Designing a minibinder against the exodeoxyribonuclease 7 small subunit

The target was the exodeoxyribonuclease 7 small subunit from Planctomycetota.

Target sequence: MAKKPASTDSNPAAELSSDPSIARLGYEDAIRELEHLVESIERGDVGLEASLAAYKKGEQLLRHCKGLLDRAELTVREMSLAEAEQSAG

Starting binder sequence: DSSEESEAEALLDFIELRLFLALGIRIVRNNPNGRELARELAREFKRRVRRRGSPGFIELFRELAEALRKDEGDPDARILLEFIEIILSDD

The two are predicted to dock like this:
């Protein structure tokens, strides 16, 4: 009975609409996946149901990428402030 | 200089546009009621374009429509024209 990790799903309501494999992707991997999804739909290699699933995944990837950009912008601003303080010394 | 994040945001918006148009083509091609669904999808996308306030997209859509009208043999061109005319209507 024991051994089951129960802390892997910290927010089960949010997990109903999200894909945790997306949350682990870095920016470049997410862009690459986005481009693959678009090309797949554009070529018509998949049916309508798969195209709708790919569209939904694409929206999740776009939100993930935008979040990564927001965090990167904050980091660059912090680095610029630190550099300015050192240079002005 | 200007942030590389501004360029990355533009790339993401462009990918979103491509994804939206590609889905519309699949809906029309794979659904007997696809024309009606595509019209509803185009109206939703029109609202998103308005929220961005991007007049450059409007001009791009006009240029694309003109090019697509010259490509009479491509059934996808006719689908895209229907999308674009809805997006451009009374905007």
């Amino acid at each position: 009975m024991a051994k089951k990790p129960a802390s892997t799903d910290s927010n089960p309501a949010a997990e109903l609409s999200s894909d945790p494999s997306i949350a682990r992707l870095g920016y470049e991997d997410a862009i690459r996946e986005l481009e693959h999804l678009v090309e797949s739909i554009e070529r018509g290699d998949v049916g309508l149901e798969a195209s709708l699933a790919a569209y939904k995944k694409g929206e999740q990837l776009l939100r993930h990428c935008k979040g990564l950009l927001d965090r990167a912008e904050l980091t660059v601003r912090e680095m610029s402030l630190a550099e300015a303080e050192q240079s002005a010394g | 200089d200007s942030s590389e994040e501004s360029e990355a945001e533009a790339l993401l918006d462009f990918i979103e546009l491509r994804l939206f148009l590609a889905l519309g083509i699949r809906i029309v091609r794979n659904n007997p009621n696809g024309r009606e669904l595509a019209r509803e999808l185009a109206r939703e996308f029109k609202r998103r374009v308005r929220r961005r306030g991007s007049p450059g997209f409007i001009e791009l859509f006009r240029e694309l429509a003109e090019a697509l009208r010259k490509d009479e043999g491509d059934p996808d061109a006719r689908i895209l024209l229907e999308f674009i005319e809805i997006i451009l209507s009374d905007d």

Every structure and binding outcome here was computed, and only experiments could confirm them.

Candidate 1. The first swap was Glu5→Arg, near the start of the binder's first helix. Judged against the starting design, its predicted hold on the target was firmer. Glu5 had rested against the target's Glu73, putting two negative charges side by side. Arg5 formed salt bridges with the target's Asp70 and Glu73, lay against Leu69 and hydrogen-bonded to that leucine's backbone. The binder's Glu9 also no longer sat close to Asp70. We can infer that taking an acid away from this acidic patch relieved repulsion, though this swap alone could not say how much the new bonds added. This became the working design.

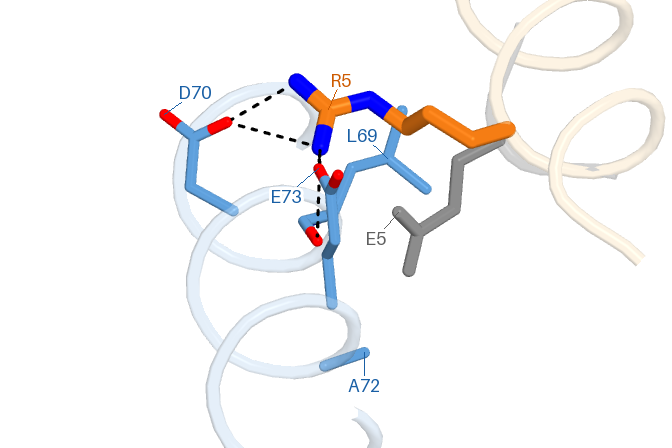
Glu5→Arg beside the target's Leu69, Asp70 and Glu73, with the old side chain in gray, the new one in orange and target residues in blue. The close-ups each come from a single predicted structure, whose polar contacts are dashed; some don't hold up in repeat predictions, and the text doesn't count them.

Candidate 2. Next came Arg18→Lys in the first helix and Leu41→Phe in the second. In the prediction, the pair appeared beneficial to binding. Lys18 kept the arginine's contact with the target's Val38 but gave up its salt bridge to Glu42. Leu41 had made no lasting contact, whereas Phe41 reached the target's Tyr55. An aromatic ring settling against a tyrosine is a plausible source of the gain, but the two swaps were never separated. Both were carried forward.

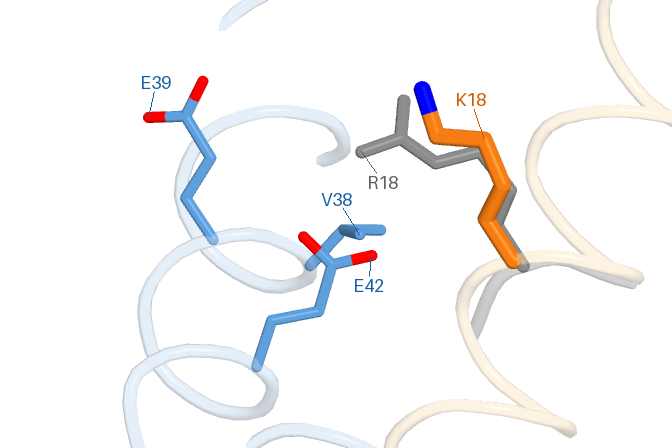
Arg18→Lys near the target's Val38, Glu39 and Glu42.

Candidate 3. This one combined Phe20→Tyr in the first helix with Arg48→Lys in the second. Versus the working design, it was predicted to bind far worse. At binder position 20, either ring only grazed the target's Tyr55. Lys48 preserved the salt bridge to the target's Glu59 but lost the arginine's hydrogen bond to Tyr55. That is a small change in contacts for so large a drop. The added hydroxyl at position 20 may have been awkward to accommodate, but the cause remained open. Neither swap was kept.

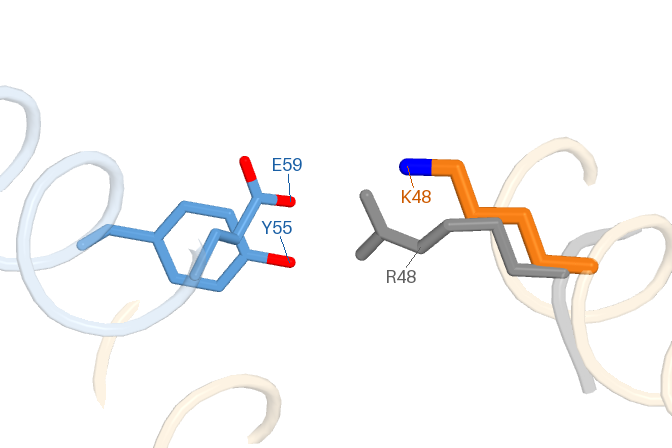
Arg48→Lys with the target's Tyr55 and Glu59.

Candidate 4. Three swaps came together: Leu19→Ile, Leu23→Met and Arg48→Asn. Judged against the working design, the modelled hold on the target was looser. Leu19, in the middle of the first helix, had fitted against the target's Val38, Tyr55 and Gly58; the isoleucine traded Gly58 for Ile41. One turn along, Met23 met the same target residues as the leucine had, Ser51, Leu52 and Tyr55. Asn48 lost both of the arginine's polar contacts, and the binder's Arg26 lost its hydrogen bond to the backbone of the target's Ile41. Altered side-chain shapes may have disturbed the central fit, but no single swap could be blamed. All three were set aside.

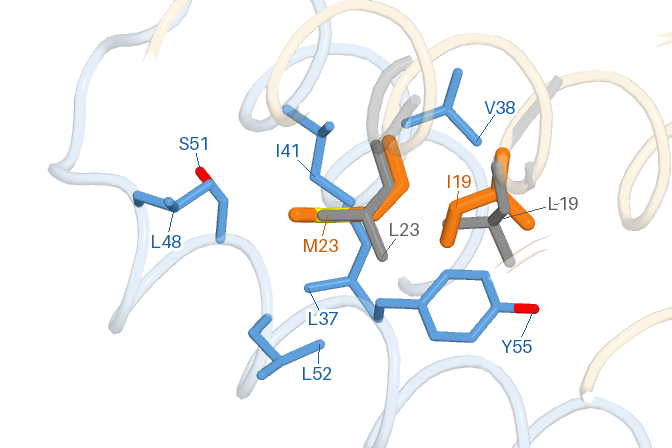
Leu19→Ile and Leu23→Met among the target's Val38, Ile41, Ser51, Leu52 and Tyr55.

Candidate 5. Here Leu11→Thr in the first helix accompanied Phe57→Leu and Ala67→Glu in the third. The set appeared beneficial to computed binding. Leu11 had just brushed the target's Tyr27 and Ile31, and none of the three new residues touched the target consistently. Elsewhere, the binder's Arg5 regained its hydrogen bond to the backbone of the target's Leu69, a bond that came and went between models, while Lys18 eased away from the target's Val38. These contacts did not really explain the gain, which may have come through the binder's own fold. All three swaps joined the working design.

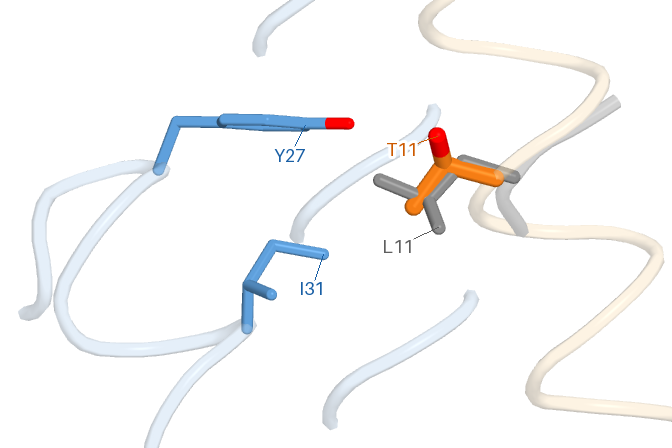
Leu11→Thr near the target's Tyr27 and Ile31.

Candidate 6. The binder then took three alanines: Ser6→Ala, Glu16→Ala and Glu59→Ala. Versus the working design, it was expected to bind worse. Binder positions 6 and 59 had no regular contact before or after. Glu16, in the first helix, had leaned on the target's Leu62, which the short alanine scarcely reached. The hydrogen bonds from the binder's Arg5 and Arg48 also disappeared, although Lys18 returned to the target's Val38. Glutamate's carbon stem can cover a hydrophobic neighbor, so uncovering Leu62 is one possible explanation. The working design stayed as it was.

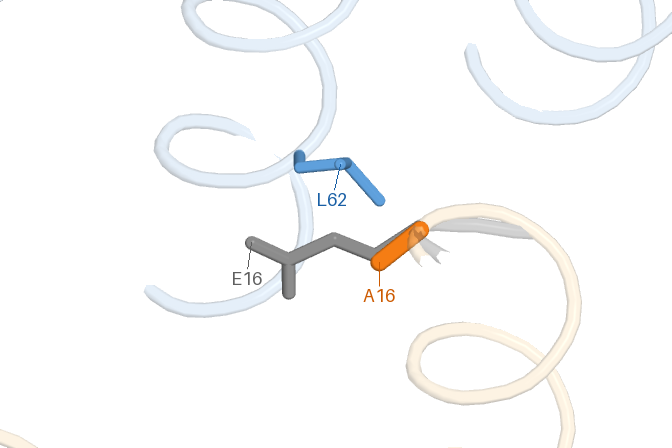
Glu16→Ala opposite the target's Leu62.

Candidate 7. The swap was Ile84→Val, in the binder's fourth helix. Its predicted hold on the target was neither firmer nor looser than the working design's. Both side chains lay away from the interface, and removing one methyl group there apparently mattered little. The hydrogen bond from the binder's Arg48 to the target's Tyr55 vanished without evident cost. The swap was not adopted.

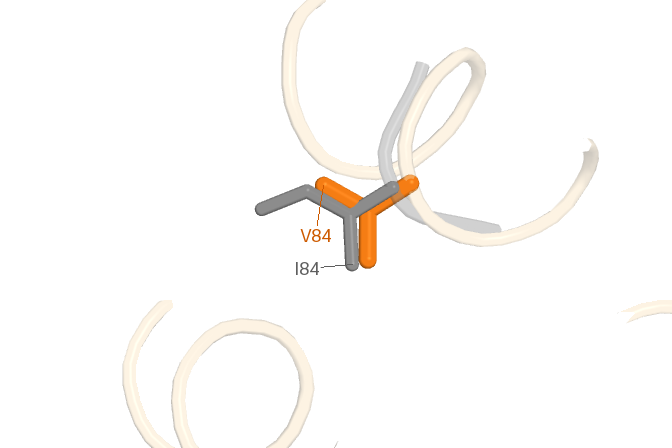
Ile84→Val, with no target residue near enough to be drawn.

Candidate 8. This candidate carried Arg48→Gln, Glu59→Ala and Pro75→Ala. Together they appeared inconsequential for predicted binding. Binder positions 59 and 75, in the third and fourth helices, remained out of contact. Gln48 gave up the hydrogen bond to the target's Tyr55 and the salt bridge to the target's Glu59, which it now touched only lightly. Either those bonds were worth little or the other swaps made up for them. The result also made Glu59→Ala a less likely cause of the loss in candidate 6. Nothing was carried forward.

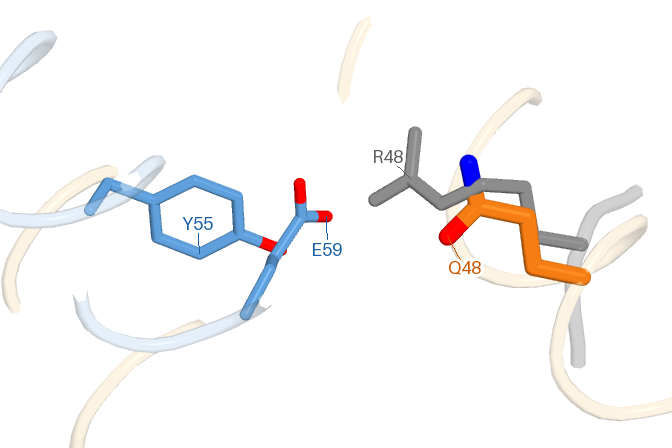
Arg48→Gln facing the target's Tyr55 and Glu59.

Candidate 9. The single swap here was Leu12→Tyr, in the first helix. Versus the working design, it bound worse in the model. Leu12 had nestled among the target's Tyr27, Leu62, Cys65 and Lys66. The tyrosine kept only Lys66 of these and touched Leu69 instead, while the binder's Ile15 picked up a contact with the target's Glu35. The likely reading is that this largely nonpolar pocket suited a compact aliphatic side chain better than a bulky ring tipped with a hydroxyl. Leucine stayed.

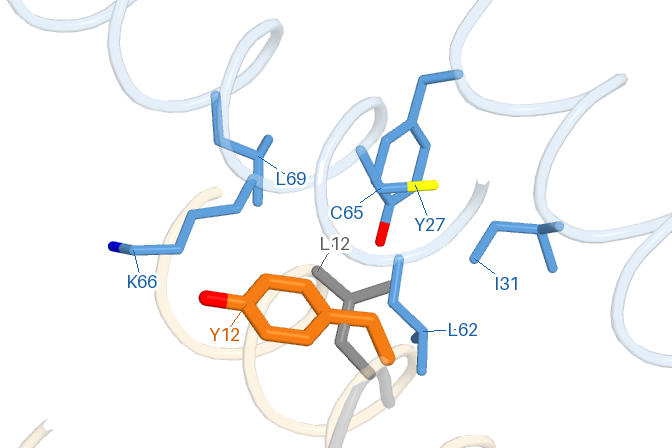
Leu12→Tyr with the target's Tyr27, Leu62, Cys65, Lys66 and Leu69.

Candidate 10. Binder position 5 changed again, with Arg5→Leu. Judged against the working design, the computed hold was about as firm. Leucine simply rested on the target's Glu73, with neither salt bridge and no contact with Leu69, and the binder's Glu9 came close to the like-charged Glu73. Since an uncharged side chain did about as well as arginine, the gain in candidate 1 probably owed more to removing the glutamate than to forming new bonds. Arg5 was retained.

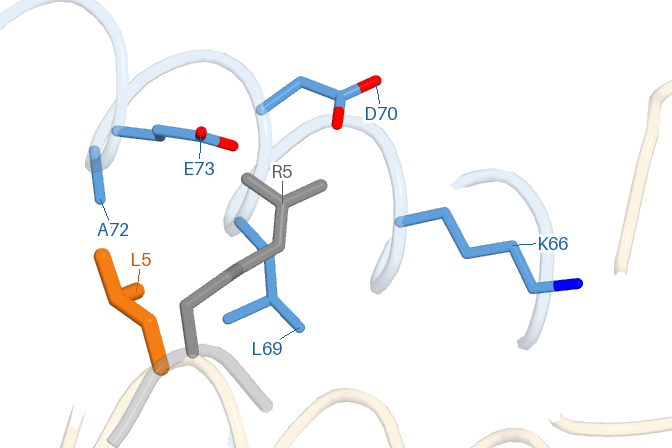
Arg5→Leu beside the target's Leu69, Asp70 and Glu73.

Candidate 11. The next swap, Leu23→Trp, appeared detrimental to modelled binding. Tryptophan kept the leucine's contacts with the target's Ser51, Leu52 and Tyr55 and added Leu48, and the binder's Arg26 gained a hydrogen bond to Ser51. So the contacts grew while the prediction worsened, and they cannot account for it. Perhaps the large, rigid indole fitted only with some strain. The swap was discarded.

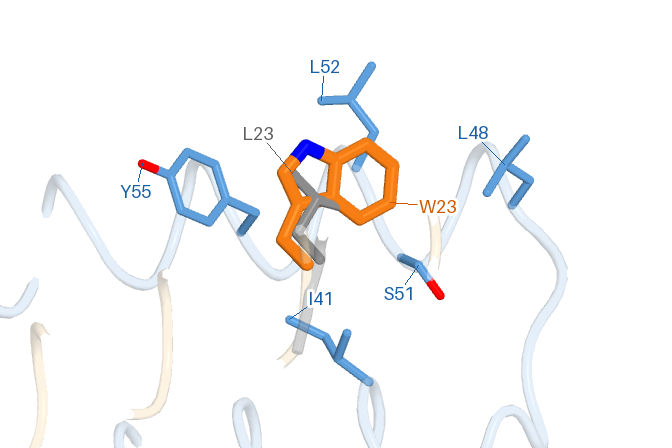
Leu23→Trp against the target's Leu48, Ser51, Leu52 and Tyr55.

Candidate 12. The same position received Leu23→Ile. Versus the working design, it was predicted to bind about equally well. Isoleucine has leucine's size and hydrophobic character, and it met the same target residues, Ser51, Leu52 and Tyr55. Set beside the tryptophan, this suggested a site more particular about bulk than about branching. The working design kept Leu23.

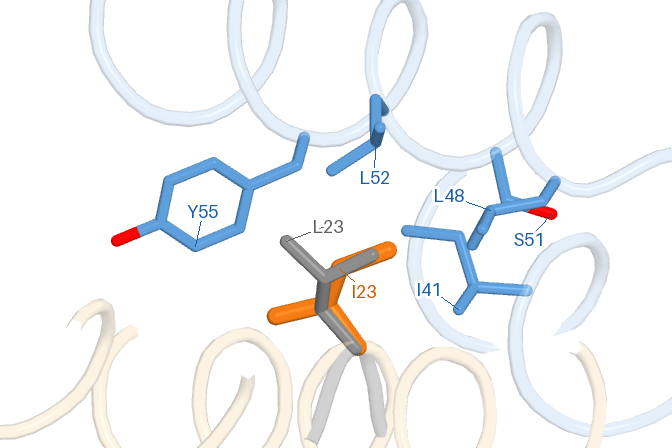
Leu23→Ile against the target's Ser51, Leu52 and Tyr55.

Candidate 13. This candidate paired Lys18→Ile with Phe41→Tyr. Judged against the working design, its predicted hold on the target was far looser. Ile18 sat more fully on the target's Val38 than the lysine had, and Tyr41 lay against the target's Tyr55 just as the phenylalanine did. The contacts therefore gave no clear reason. Losing a positive charge near the target's Glu42 could have hurt, as could placing a hydroxyl in a snug nonpolar spot, and the pair did not distinguish these possibilities. Both swaps were dropped.

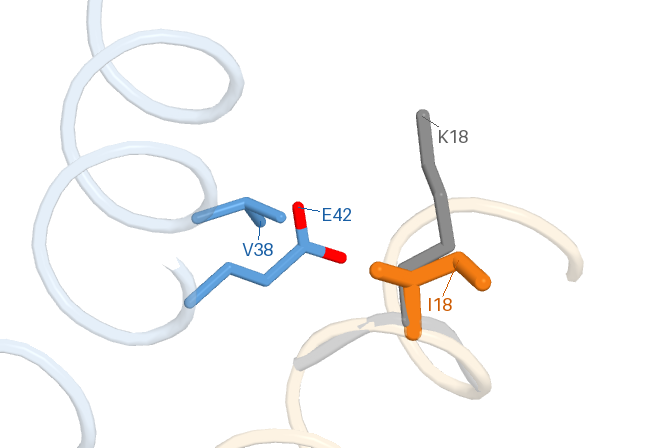
Lys18→Ile near the target's Val38 and Glu42.

Candidate 14. Three swaps were made along the first helix: Glu9→Gln, Leu19→Lys and Leu23→Glu. In the prediction they appeared severely detrimental to binding. No reliable bound arrangement emerged, so there were no new contacts to read. Glu9 had only skimmed the target's Leu69, but the two leucines had covered the target's surface from Val38 across Leu52 to Tyr55. Burying charges on such a surface means stripping away their water with little in return, which probably explains the collapse, although no swap was tested alone. None was kept.

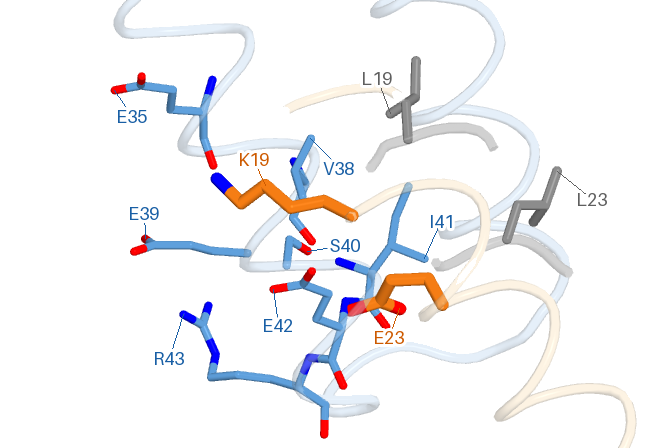
Leu19→Lys and Leu23→Glu, laid onto the earlier design's pose, with target residues including Val38, Ile41 and Glu42.

Candidate 15. Now Arg48→Gln was made by itself. Versus the working design, it was expected to bind about as well. Again the bonds to the target's Tyr55 and Glu59 were replaced by a glancing touch on Glu59. With no companion swaps to compensate, those bonds looked dispensable. By inference, their loss was unlikely to be the whole explanation for candidates 3 and 4, though lysine and asparagine need not behave like glutamine. Arg48 remained in place.

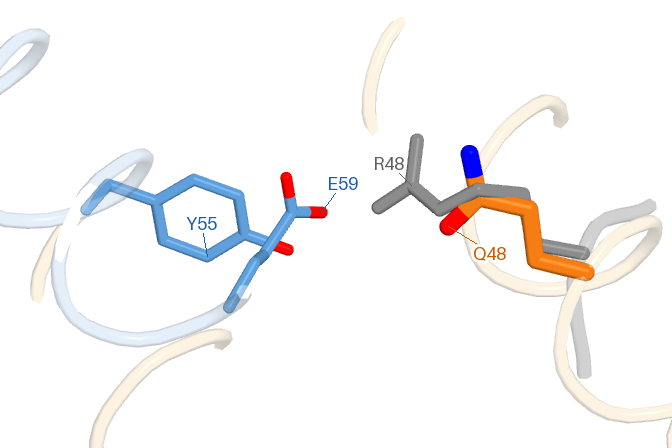
Arg48→Gln, made alone, with the target's Tyr55 and Glu59.

Candidate 16. The swap was Phe45→Gln, in the binder's second helix. Judged against the working design, the modelled hold was looser. Phe45 had made only slight contact with the target's Tyr55, whereas Gln45 pressed against it and formed a hydrogen bond. The binder's Arg48 also settled onto the target's Glu59. However, the binder's Leu12 lost the target's Leu62, and its Arg52 drew near the target's like-charged Arg63. The phenylalanine may have been supporting the binder's helices in a way that a new hydrogen bond could not replace. It was left unchanged in the working design.

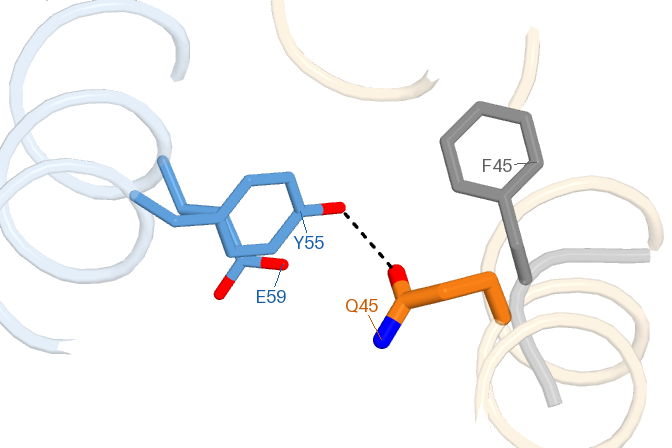
Phe45→Gln near the target's Tyr55 and Glu59.

Candidate 17. This candidate brought together Glu9→Thr, Leu12→Phe and Glu16→Lys. The combination appeared strongly detrimental to predicted binding. Thr9 lost the faint contact with the target's Leu69. Phe12 kept all of the leucine's partners and added the target's Ile31 and Leu69, while Lys16 still lay on Leu62. The binder's Lys18 regained the target's Val38, but Arg5 and Arg48 lost their hydrogen bonds. A ring at position 12 may have crowded the pocket, consistent with the tyrosine result, and Lys16 may have been unwelcome near the target's Lys66. Neither idea was isolated here, and the swaps were rejected.

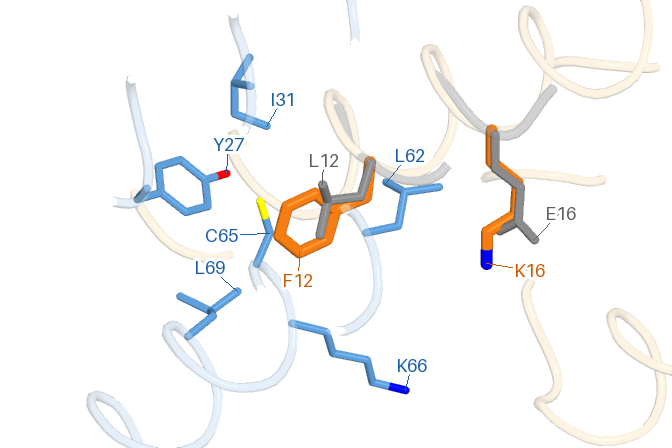
Leu12→Phe and Glu16→Lys with the target's Tyr27, Ile31, Leu62, Cys65, Lys66 and Leu69.

The best design overall was candidate 5, which carried Glu5→Arg, Leu11→Thr, Arg18→Lys, Leu41→Phe, Phe57→Leu and Ala67→Glu. It was predicted to bind far better than the starting design, and its interface was modelled with confidence.

Final binder sequence: DSSERSEAEATLDFIELKLFLALGIRIVRNNPNGRELAREFAREFKRRVRRRGSPGLIELFRELAEELRKDEGDPDARILLEFIEIILSDD

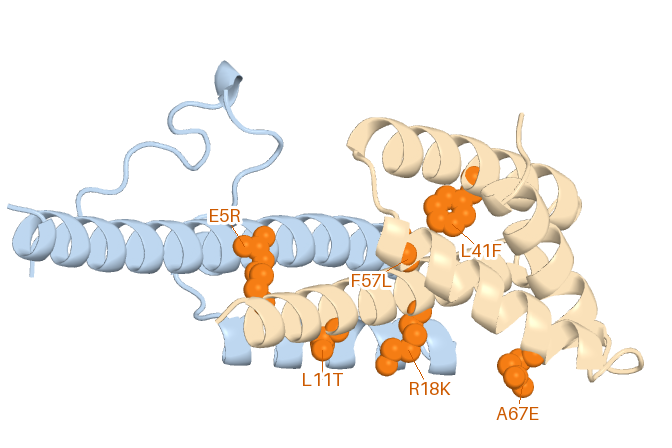
The whole final complex, with the target in pale blue, the binder in pale orange and the side chains that differ from the start as orange spheres.

So what did this target want from a binder? The predictions favored a first helix with a stripe of modestly sized nonpolar side chains. The binder's Leu12 filled the pocket formed by the target's Tyr27, Leu62, Cys65 and Lys66, Leu19 covered Val38, Tyr55 and Gly58, and leucine or isoleucine at position 23 met Ser51, Leu52 and Tyr55. Around these, the binder's Ala8, Ile15, Glu16, Ala22, Arg26 and Asn30 completed the surface.

At binder position 5, facing the target's Asp70 and Glu73, the predictions favored arginine or leucine over glutamate. In the second helix they favored keeping Phe45, and Phe41 against the target's Tyr55 was part of an improving pair with Lys18. Position 48 accepted arginine or glutamine.

The predictions argued against an acid at position 5, tyrosine at 12, tryptophan at 23 and glutamine at 45. With less certainty, since these came in combinations, they also argued against charges at 19 and 23, phenylalanine at 12, and tyrosine at 20 or 41. Extra contacts were no guarantee of better predicted binding: what the models favored was a well-fitted hydrophobic center with no clash of charges at its edge.